Target, a hemerythrin domain-containing protein from Comamonadaceae: MNPTNVPSNPVVDQPLDNFTDCHKGIIAHLDAFSELPALAGNLALAGPLAKDTQAFFQGAVIDHHHEEEKDLFPAVLAASSLGAEYDEVQRIVNQLTAEHREIEAIWRGLEPAVSQLADGKPANIGAVGVASLVQKYHAHARFEEETFLPLSALILGRRDGKMASLGLALHMRHVLRAAKRGLRGS

Starting design, a 92-residue minibinder: QTLIDFLAENPELLDKFMDFMDNFNFDFVYNFPSAPNSNLEAFEQFLEDFFDYLKDFIFKLVDDEEKEELLKLLEEFLEEYLEFFEDYFASQ

Predicted complex (target, then binder):
């Protein structure tokens, strides 16, 4: 997913790169977030980091999970051959979706403290919870990139147009998100 | 970007279009009679069929006064995609 939320033409040309690019951005922000527990005693440093992390998680991370669950996973399932291939794709999709829910649940547990720090107020953010979130996201992204995305490229690439159809859906979703941001700004 | 501006000014339509995309039927799209082969002409027909699918859904959501404007915006959006898909097939 593109962290700026402005659709670009590469989504239509290389739809699976959308997801690896989103992972790079998410990992970079989460690695920065991993510093927050050590900074919590310095509100001048902790506040901006907490604010950036909160906005990023509620925007880019949630949007990325949504794109996978509503665009990528259904496209690959629909393109899969019935039988063993479909069953394997379904199993992996179920695992990735469960990992999204677990990651989001860990974030919800941390969010009250992140919100206090973002407001410039003291809060005790749990270093174990932060480390757990960051480590789980690294593992989640690595599993997806090493296992599911190559499988997706194989399945979607068998017939012309299946990859392109995913790219169209992603691009339209990005257009809708840009419009939604404009609505909030009006 | 005129389509973005149009949707931003029509929040009920935007929400319904977002719901449409959340329920996007890849099984149906993958089985279009014009589903792309290895050439640009077949892909251009597929893209037109794909946007006709979107137009049919969208037209159920707007009144007659807005349909002409929406058609214009979707055709402009389709033209943008044709340029990118020409590059896509050239890179295959």
């Amino acid at each position: 997913m593109n962290p700026t939320n402005v659709p670009s033409n590469p989504v239509v040309d290389q739809p699976l790169d959308n997801f690896t690019d989103c992972h790079k951005g998410i990992i970079a922000h989460l690695d920065a977030f991993s510093e927050l527990p050590a900074l919590a005693g310095n509100l001048a440093l902790a506040g901006p980091l907490a604010k950036d992390t909160q906005a990023f998680f509620q925007g880019a991370v949630i949007d990325h999970h949504h794109e996978e669950e509503k665009d990528l996973f259904p496209a690959v399932l629909a393109a899969s051959s019935l039988g063993a291939e479909y069953d394997e794709v379904q199993r992996i999709v179920n695992q990735l979706t469960a990992e999204h829910r677990e990651i989001e649940a860990i974030w919800r547990g941390l969010e009250p403290a992140v919100s206090q720090l973002a407001d410039g107020k003291p809060a005790n953010i749990g270093a174990v919870g932060v480390a757990s979130l960051v480590q789980k996201y690294h593992a989640h992204a690595r599993f997806e990139e090493e296992t599911f995305l190559p499988l997706s490229a194989l399945i979607l690439g068998r017939r012309d147009g299946k990859m392109a159809s995913l790219g169209l859906a992603l691009h339209m979703r990005h257009v809708l998100r840009a419009a939604k941001r404009g609505l909030r700004g009006s | 970007q005129t389509l973005i501006d149009f949707l931003a000014e029509n929040p009920e339509l935007l929400d319904k279009f977002m719901d449409f995309m959340d329920n996007f039927n890849f099984d149906f799209v993958y089985n279009f009679p014009s589903a792309p082969n290895s050439n640009l002409e077949a892909f251009e027909q597929f893209l037109e069929d794909f946007f006709d699918y979107l137009k049919d859904f969208i037209f159920k959501l707007v009144d007659d006064e807005e349909k002409e404007e929406l058609l214009k915006l979707l055709e402009e959006f389709l033209e943008e995609y044709l340029e990118f898909f020409e590059d896509y097939f050239a890179s295959q």

The site centered on the target's helical stretch from Asp160 to Lys180, where Leu168, Ala169, Met172, Val175, Leu176 and Ala179 offered a nonpolar surface to the binder's helices. Beside it, the binder's second helix and the following loop reached the target's residues between His66 and Ala79. All structures and effects described here were computed, so they are plausible predictions that no experiment has checked.

Met21His, in the binder's second helix, was strongly disfavored by the calculation. The methionine had lain against the target's Ala169, Met172 and Leu176, with a backbone hydrogen bond to Arg173, and the variant could not be placed reliably. A polar, rigid ring was probably a poor substitute for a flexible hydrophobic chain.

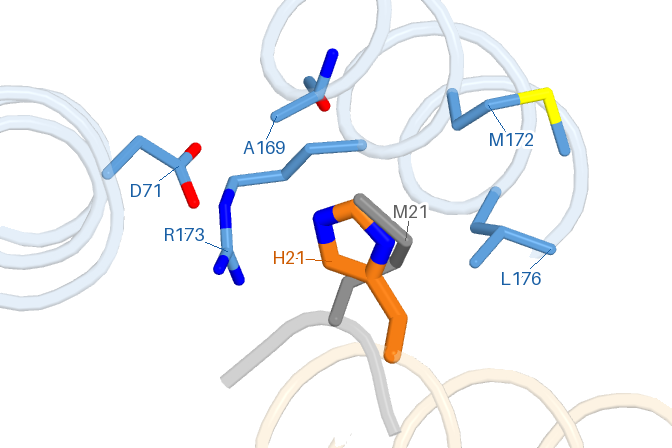
Met21His, with the old side chain in gray, the new one in orange, and target residues including Ala169, Met172 and Leu176 in blue. Each close-up shows one of several predicted models, with close polar atoms joined by dashes; the text follows the consensus of the predictions, so the two can differ.

Met18Pro also had a large negative predicted effect. One turn earlier in the same helix, Met18 had touched the target's Leu176 and Lys180. No dependable binding mode emerged, likely because proline both shortens the side chain and breaks a helix's backbone hydrogen bonding.

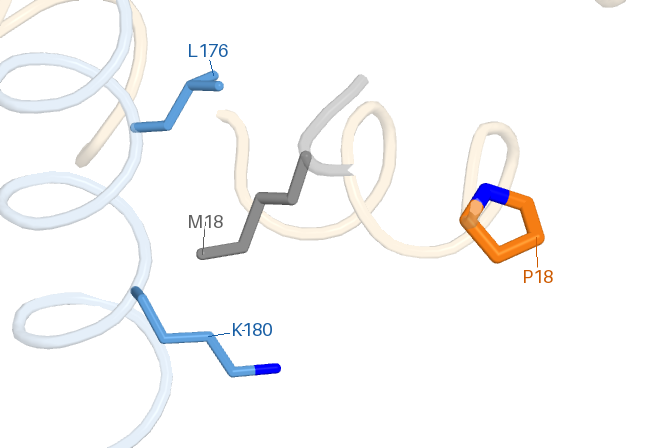
Met18Pro overlaid on the earlier pose, beside the target's Leu176 and Lys180.

The calculation favored Tyr30Trp, which became the running best. In the binder's loop, tyrosine had contacted the target's Ala78, Ala79 and Lys162. Tryptophan kept these and added Ala75 and Leu156, though it gave up a hydrogen bond to the Lys162 backbone. The broader ring may have buried enough nonpolar surface to compensate. Meanwhile, the binder's Leu3 reached the target's Val175, and the binder's Tyr81 traded its hydrogen bond to the target's His171 for bonds to the backbone of Ala164 and Leu168.

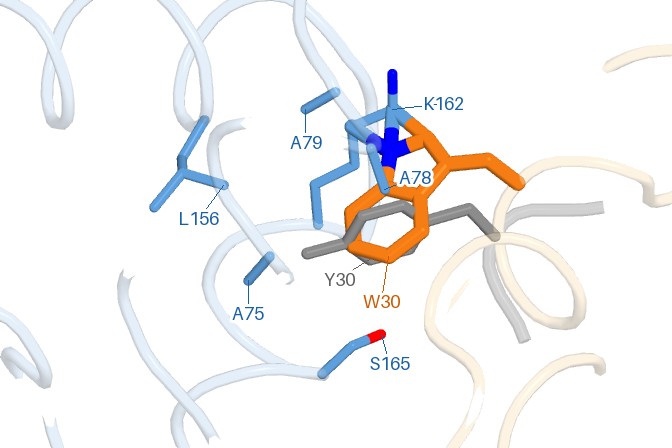
Tyr30Trp among the target's Ala75, Ala78, Ala79, Leu156 and Lys162.

On that background, the predicted effect of Asp27Trp was strongly negative. This loop aspartate had only grazed the target's Ala78, so lost contacts hardly explained why the complex became uncertain. The loop may need a small polar residue here.

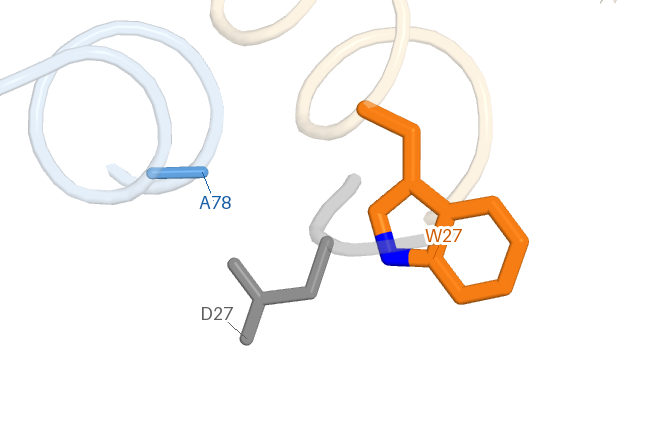
Asp27Trp overlaid on the earlier pose, near the target's Ala78.

Phe26Pro was heavily disfavored. From the same loop, the phenyl ring had bridged both parts of the site, touching the target's Asp71, Pro74 and Ala75 as well as Ala169. Proline could hardly span that gap and restricts the backbone, either of which might explain the lack of a credible pose.

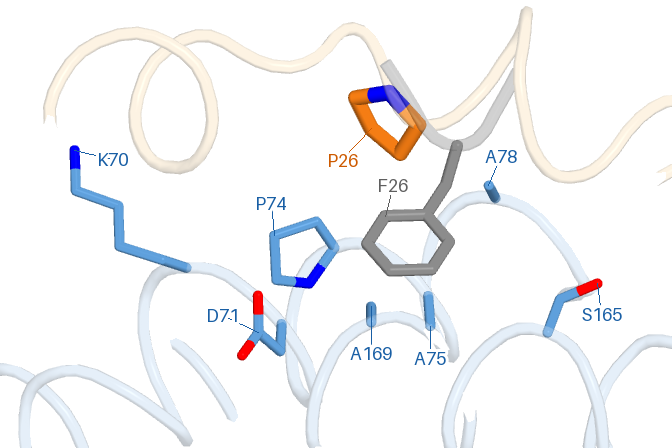
Phe26Pro with target residues including Asp71, Pro74, Ala75 and Ala169.

For Asn23Glu, the predicted effect was sharply negative. Asn23, at the end of the binder's second helix, had made no lasting target contact, yet the variant had no reliable placement. The contacts did not explain this.

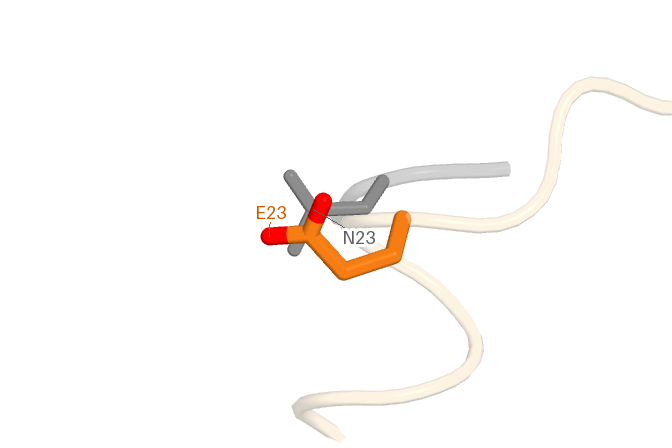
Asn23Glu, with no target residue close enough to draw.

Ile4Phe, in the first helix, was disfavored. Isoleucine had rested on the target's Ala178 and Ala179, whereas phenylalanine lay against Val175 and Leu176. Among other changes, the binder's Leu3 left the target's Val175, and the binder's Trp30 exchanged the target's Ala78 and Ala79 for Gly161. The larger ring seemed to fit only at a cost elsewhere.

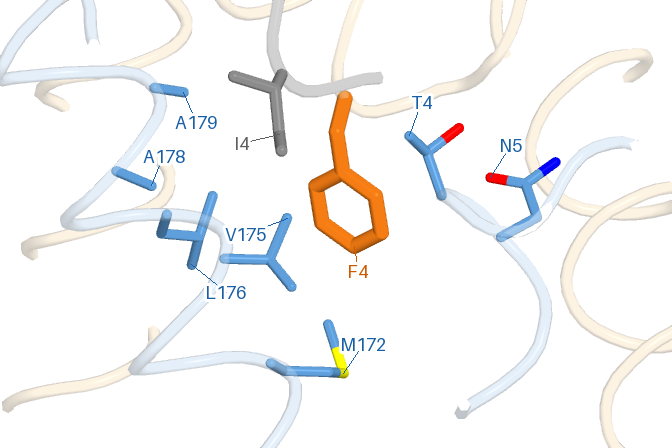
Ile4Phe with target residues including Val175, Leu176, Ala178 and Ala179.

Phe43Tyr had a positive predicted effect and joined Tyr30Trp in the running best. This third-helix ring switched from the target's Ala164 to Val11. The binder's Phe26 gained contact with the target's Ser165 and a backbone hydrogen bond to Lys162, and the binder's Phe32 met the target's Gly161. In exchange, the binder's Trp30 lost the target's Ala78, Ala79 and Lys162. The benefit may have come from this resettling of the loop, since the added hydroxyl showed no hydrogen bond to the target.

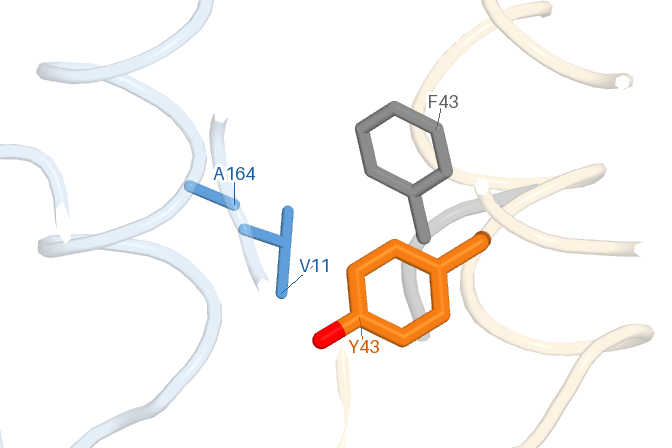
Phe43Tyr near the target's Val11 and Ala164, with the old binder overlaid on the new pose.

The calculation strongly disfavored Asp27Ile. The aspartate had been just within reach of the target's Ala78 and Lys162, and its replacement again left the complex poorly defined. Two differently shaped hydrophobic residues had now fared alike, suggesting that charge or loop geometry mattered here.

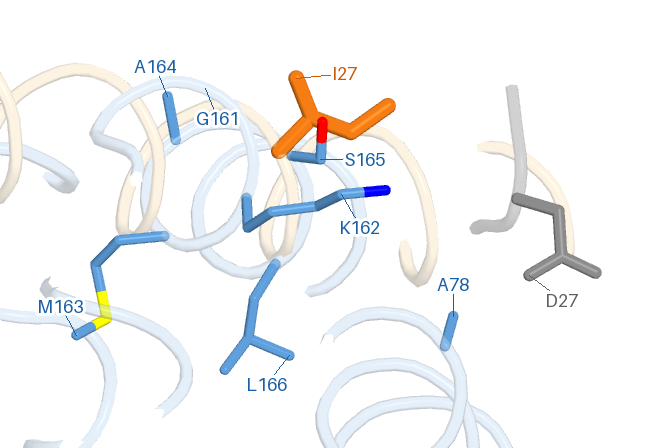
Asp27Ile overlaid on the earlier pose, with the target's Ala78 and Gly161 through Leu166.

The predicted effect of Ile4Val was negative. Valine preserved the contacts with the target's Ala178 and Ala179, but the binder's Leu3 lost the target's Val175, as it had with phenylalanine. Isoleucine appeared to be the best size of the three.

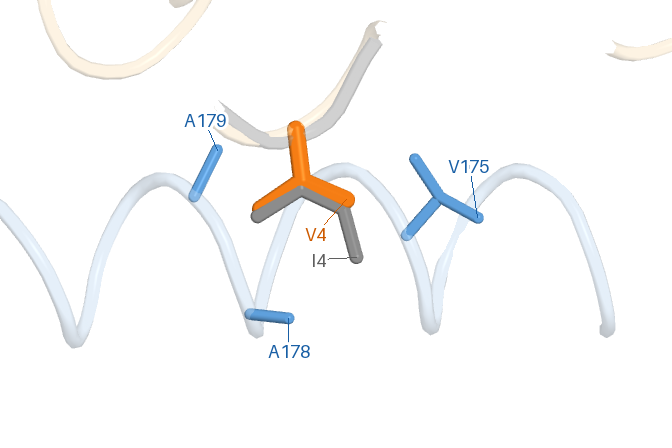
Ile4Val beside the target's Val175, Ala178 and Ala179.

Tyr81Asn, in the fourth helix, was disfavored by a wide margin. Tyrosine had covered the target's Pro10, Leu168 and His171. Asparagine retained Leu168 and hydrogen-bonded to His171, but the binder shifted, and its Phe26 came away from the target's Asp71, Pro74 and Ala75. The new polar bond and contacts gained elsewhere apparently could not replace the ring's support.

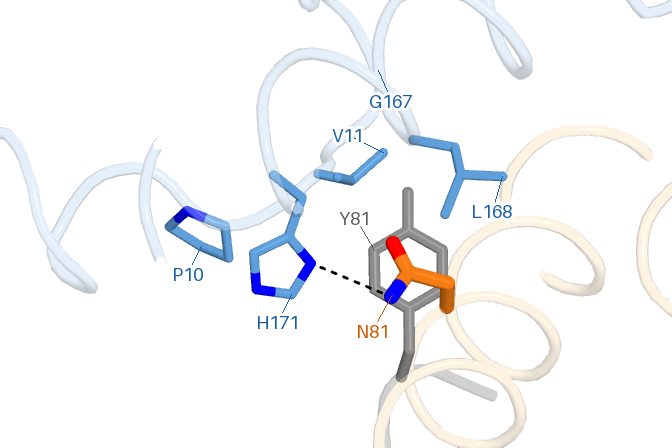
Tyr81Asn with target residues including Pro10, Leu168 and His171.

A large negative predicted effect followed from Ala8Leu. The first-helix alanine had sat against the target's Ala179, and leucine gave no trustworthy pose. Facing alanines let helices approach closely, so there was probably no room for more bulk.

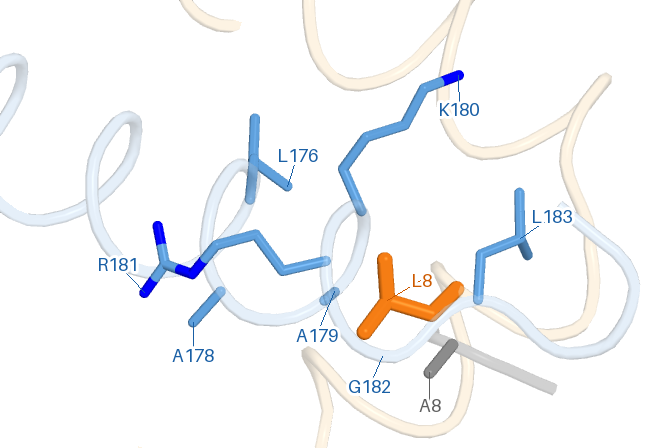
Ala8Leu overlaid on the earlier pose, with target residues including Ala179, Lys180 and Leu183.

Phe85Leu was disfavored by the calculation. The fourth-helix phenylalanine had leaned on the target's Val11, while leucine merely brushed Val12. The binder's Met18 gained the target's Lys180, but its Met21 lost the hydrogen bond to the target's Arg173, and its Phe26 lost the target's Asp71 and Pro74. The ring may have helped seat the whole binder.

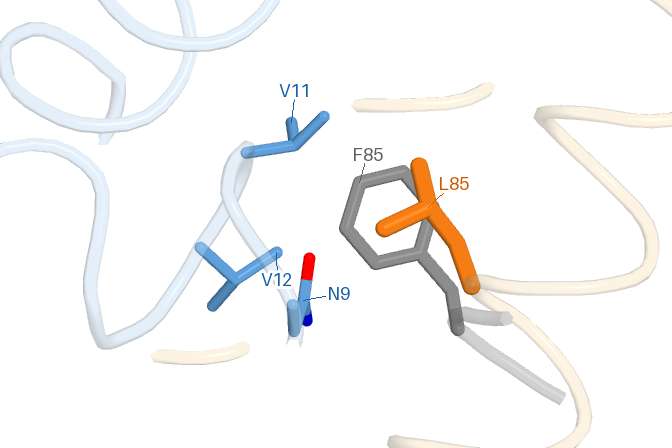
Phe85Leu near the target's Asn9, Val11 and Val12.

Ser38Leu was favored and was carried into the running best. Both serine and leucine at this loop position only skimmed the target's Asp160, so the contacts offered no explanation. An effect on the binder's own loop was possible.

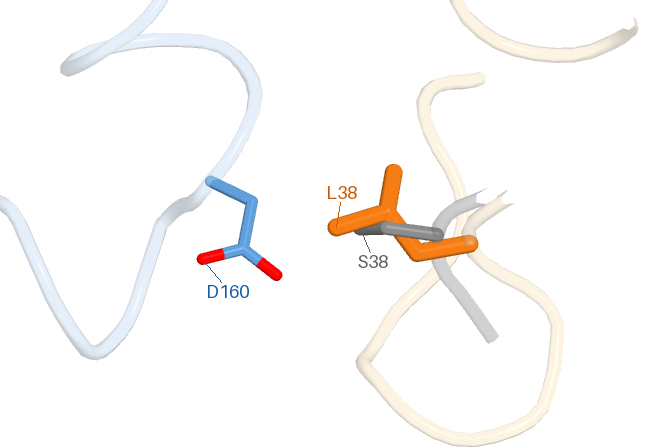
Ser38Leu beside the target's Asp160.

With Leu40Glu, the predicted effect was strongly negative. Neither residue at this third-helix position had a steady target contact, yet the binder's Phe26 lost the target's Asp71, Pro74 and Ala75, while its Phe84 gained the target's Val12. The charge may have disturbed internal packing that positioned the loop.

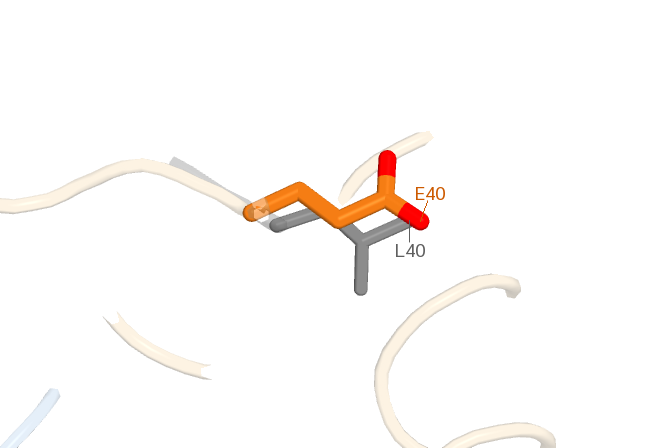
Leu40Glu, with the old binder overlaid on the new pose and no target residue near enough to draw.

Asn37Lys was heavily disfavored as well. The loop asparagine had no regular partner on the target. Lysine came marginally within reach of the target's Asp160 without forming a salt bridge, and the binder's Tyr43 gained the target's Ala164. Neither change accounted for the outcome.

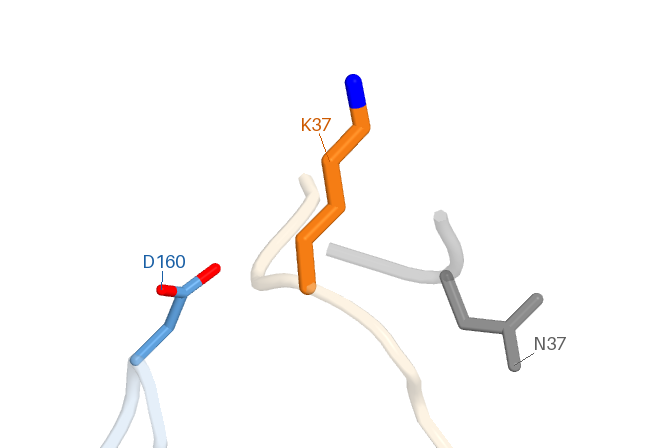
Asn37Lys near the target's Asp160, with the old binder overlaid on the new pose.

The calculation disfavored Leu13Ile. Neither side chain engaged the target consistently, leaving no explanation at the interface. Isoleucine branches next to the backbone and may have suited the binder's second helix less well.

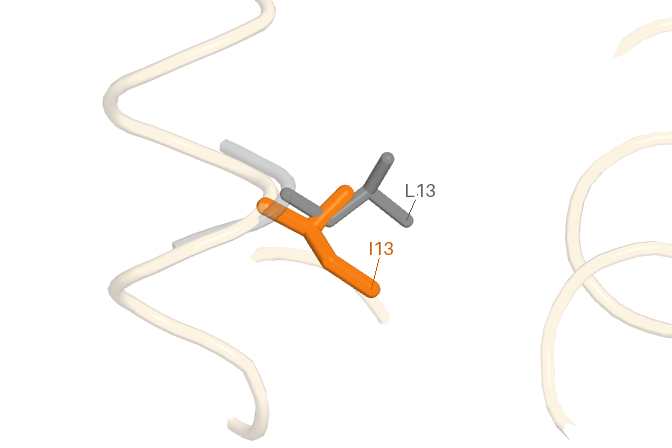
Leu13Ile, with no target residue within drawing distance.

Asp15Asn was essentially neutral in the calculation and was not kept. It removed a salt bridge from the second helix to the target's Lys180, suggesting that this pair contributed little, as is common for charges exposed to water.

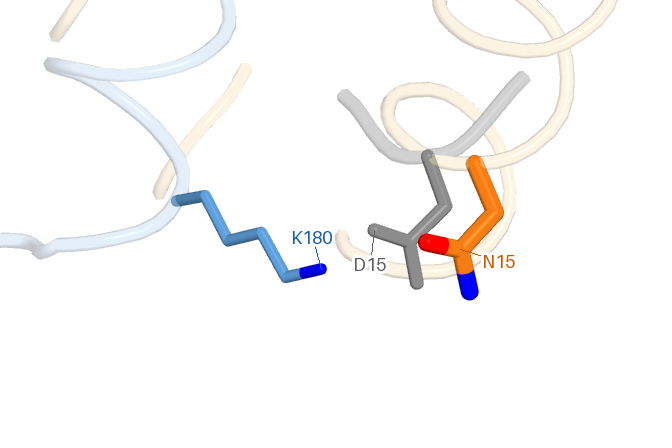
Asp15Asn beside the target's Lys180.

The best design overall was Tyr30Trp + Ser38Leu + Phe43Tyr, which the calculation strongly favored over the start and modelled with a confident interface.

Its sequence: QTLIDFLAENPELLDKFMDFMDNFNFDFVWNFPSAPNLNLEAYEQFLEDFFDYLKDFIFKLVDDEEKEELLKLLEEFLEEYLEFFEDYFASQ

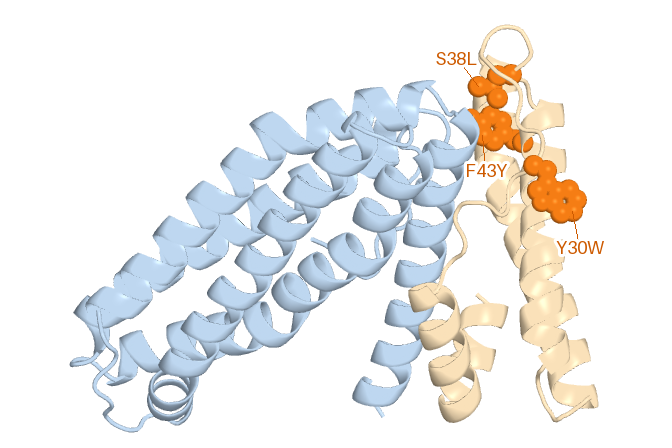
The final complex, with the target in pale blue, the binder in pale orange and the substituted side chains as orange spheres.

Against this target, the predictions favored a hydrophobic binder face along the target's Leu168 to Ala179, supplied by the binder's Leu14, Phe17, Met18, Met21, Phe46, Phe50 and Phe77. Of these, only the methionines were varied, and both were worth keeping. Size appeared to matter near the target's Ala179, with isoleucine preferred at binder position 4 and alanine at 8. Aromatic rings were preferred at 26, bridging the two parts of the site, and at 81 and 85. Among polar binder residues, Asp27 ended in a salt bridge with the target's Lys162, the untested Asp22 paired with the target's Arg173 and His66, and the charge of Asp15 seemed dispensable.

The predictions also favored the binder's Trp30, Leu38 and Tyr43, perhaps indirectly, since none was a steady target contact in the final model. They argued against proline at 18 or 26, histidine at 21, extra bulk at 8 and hydrophobic residues at 27. They also argued against new charges at 23, 37 and 40, even though the original residues there made no steady contact with the target.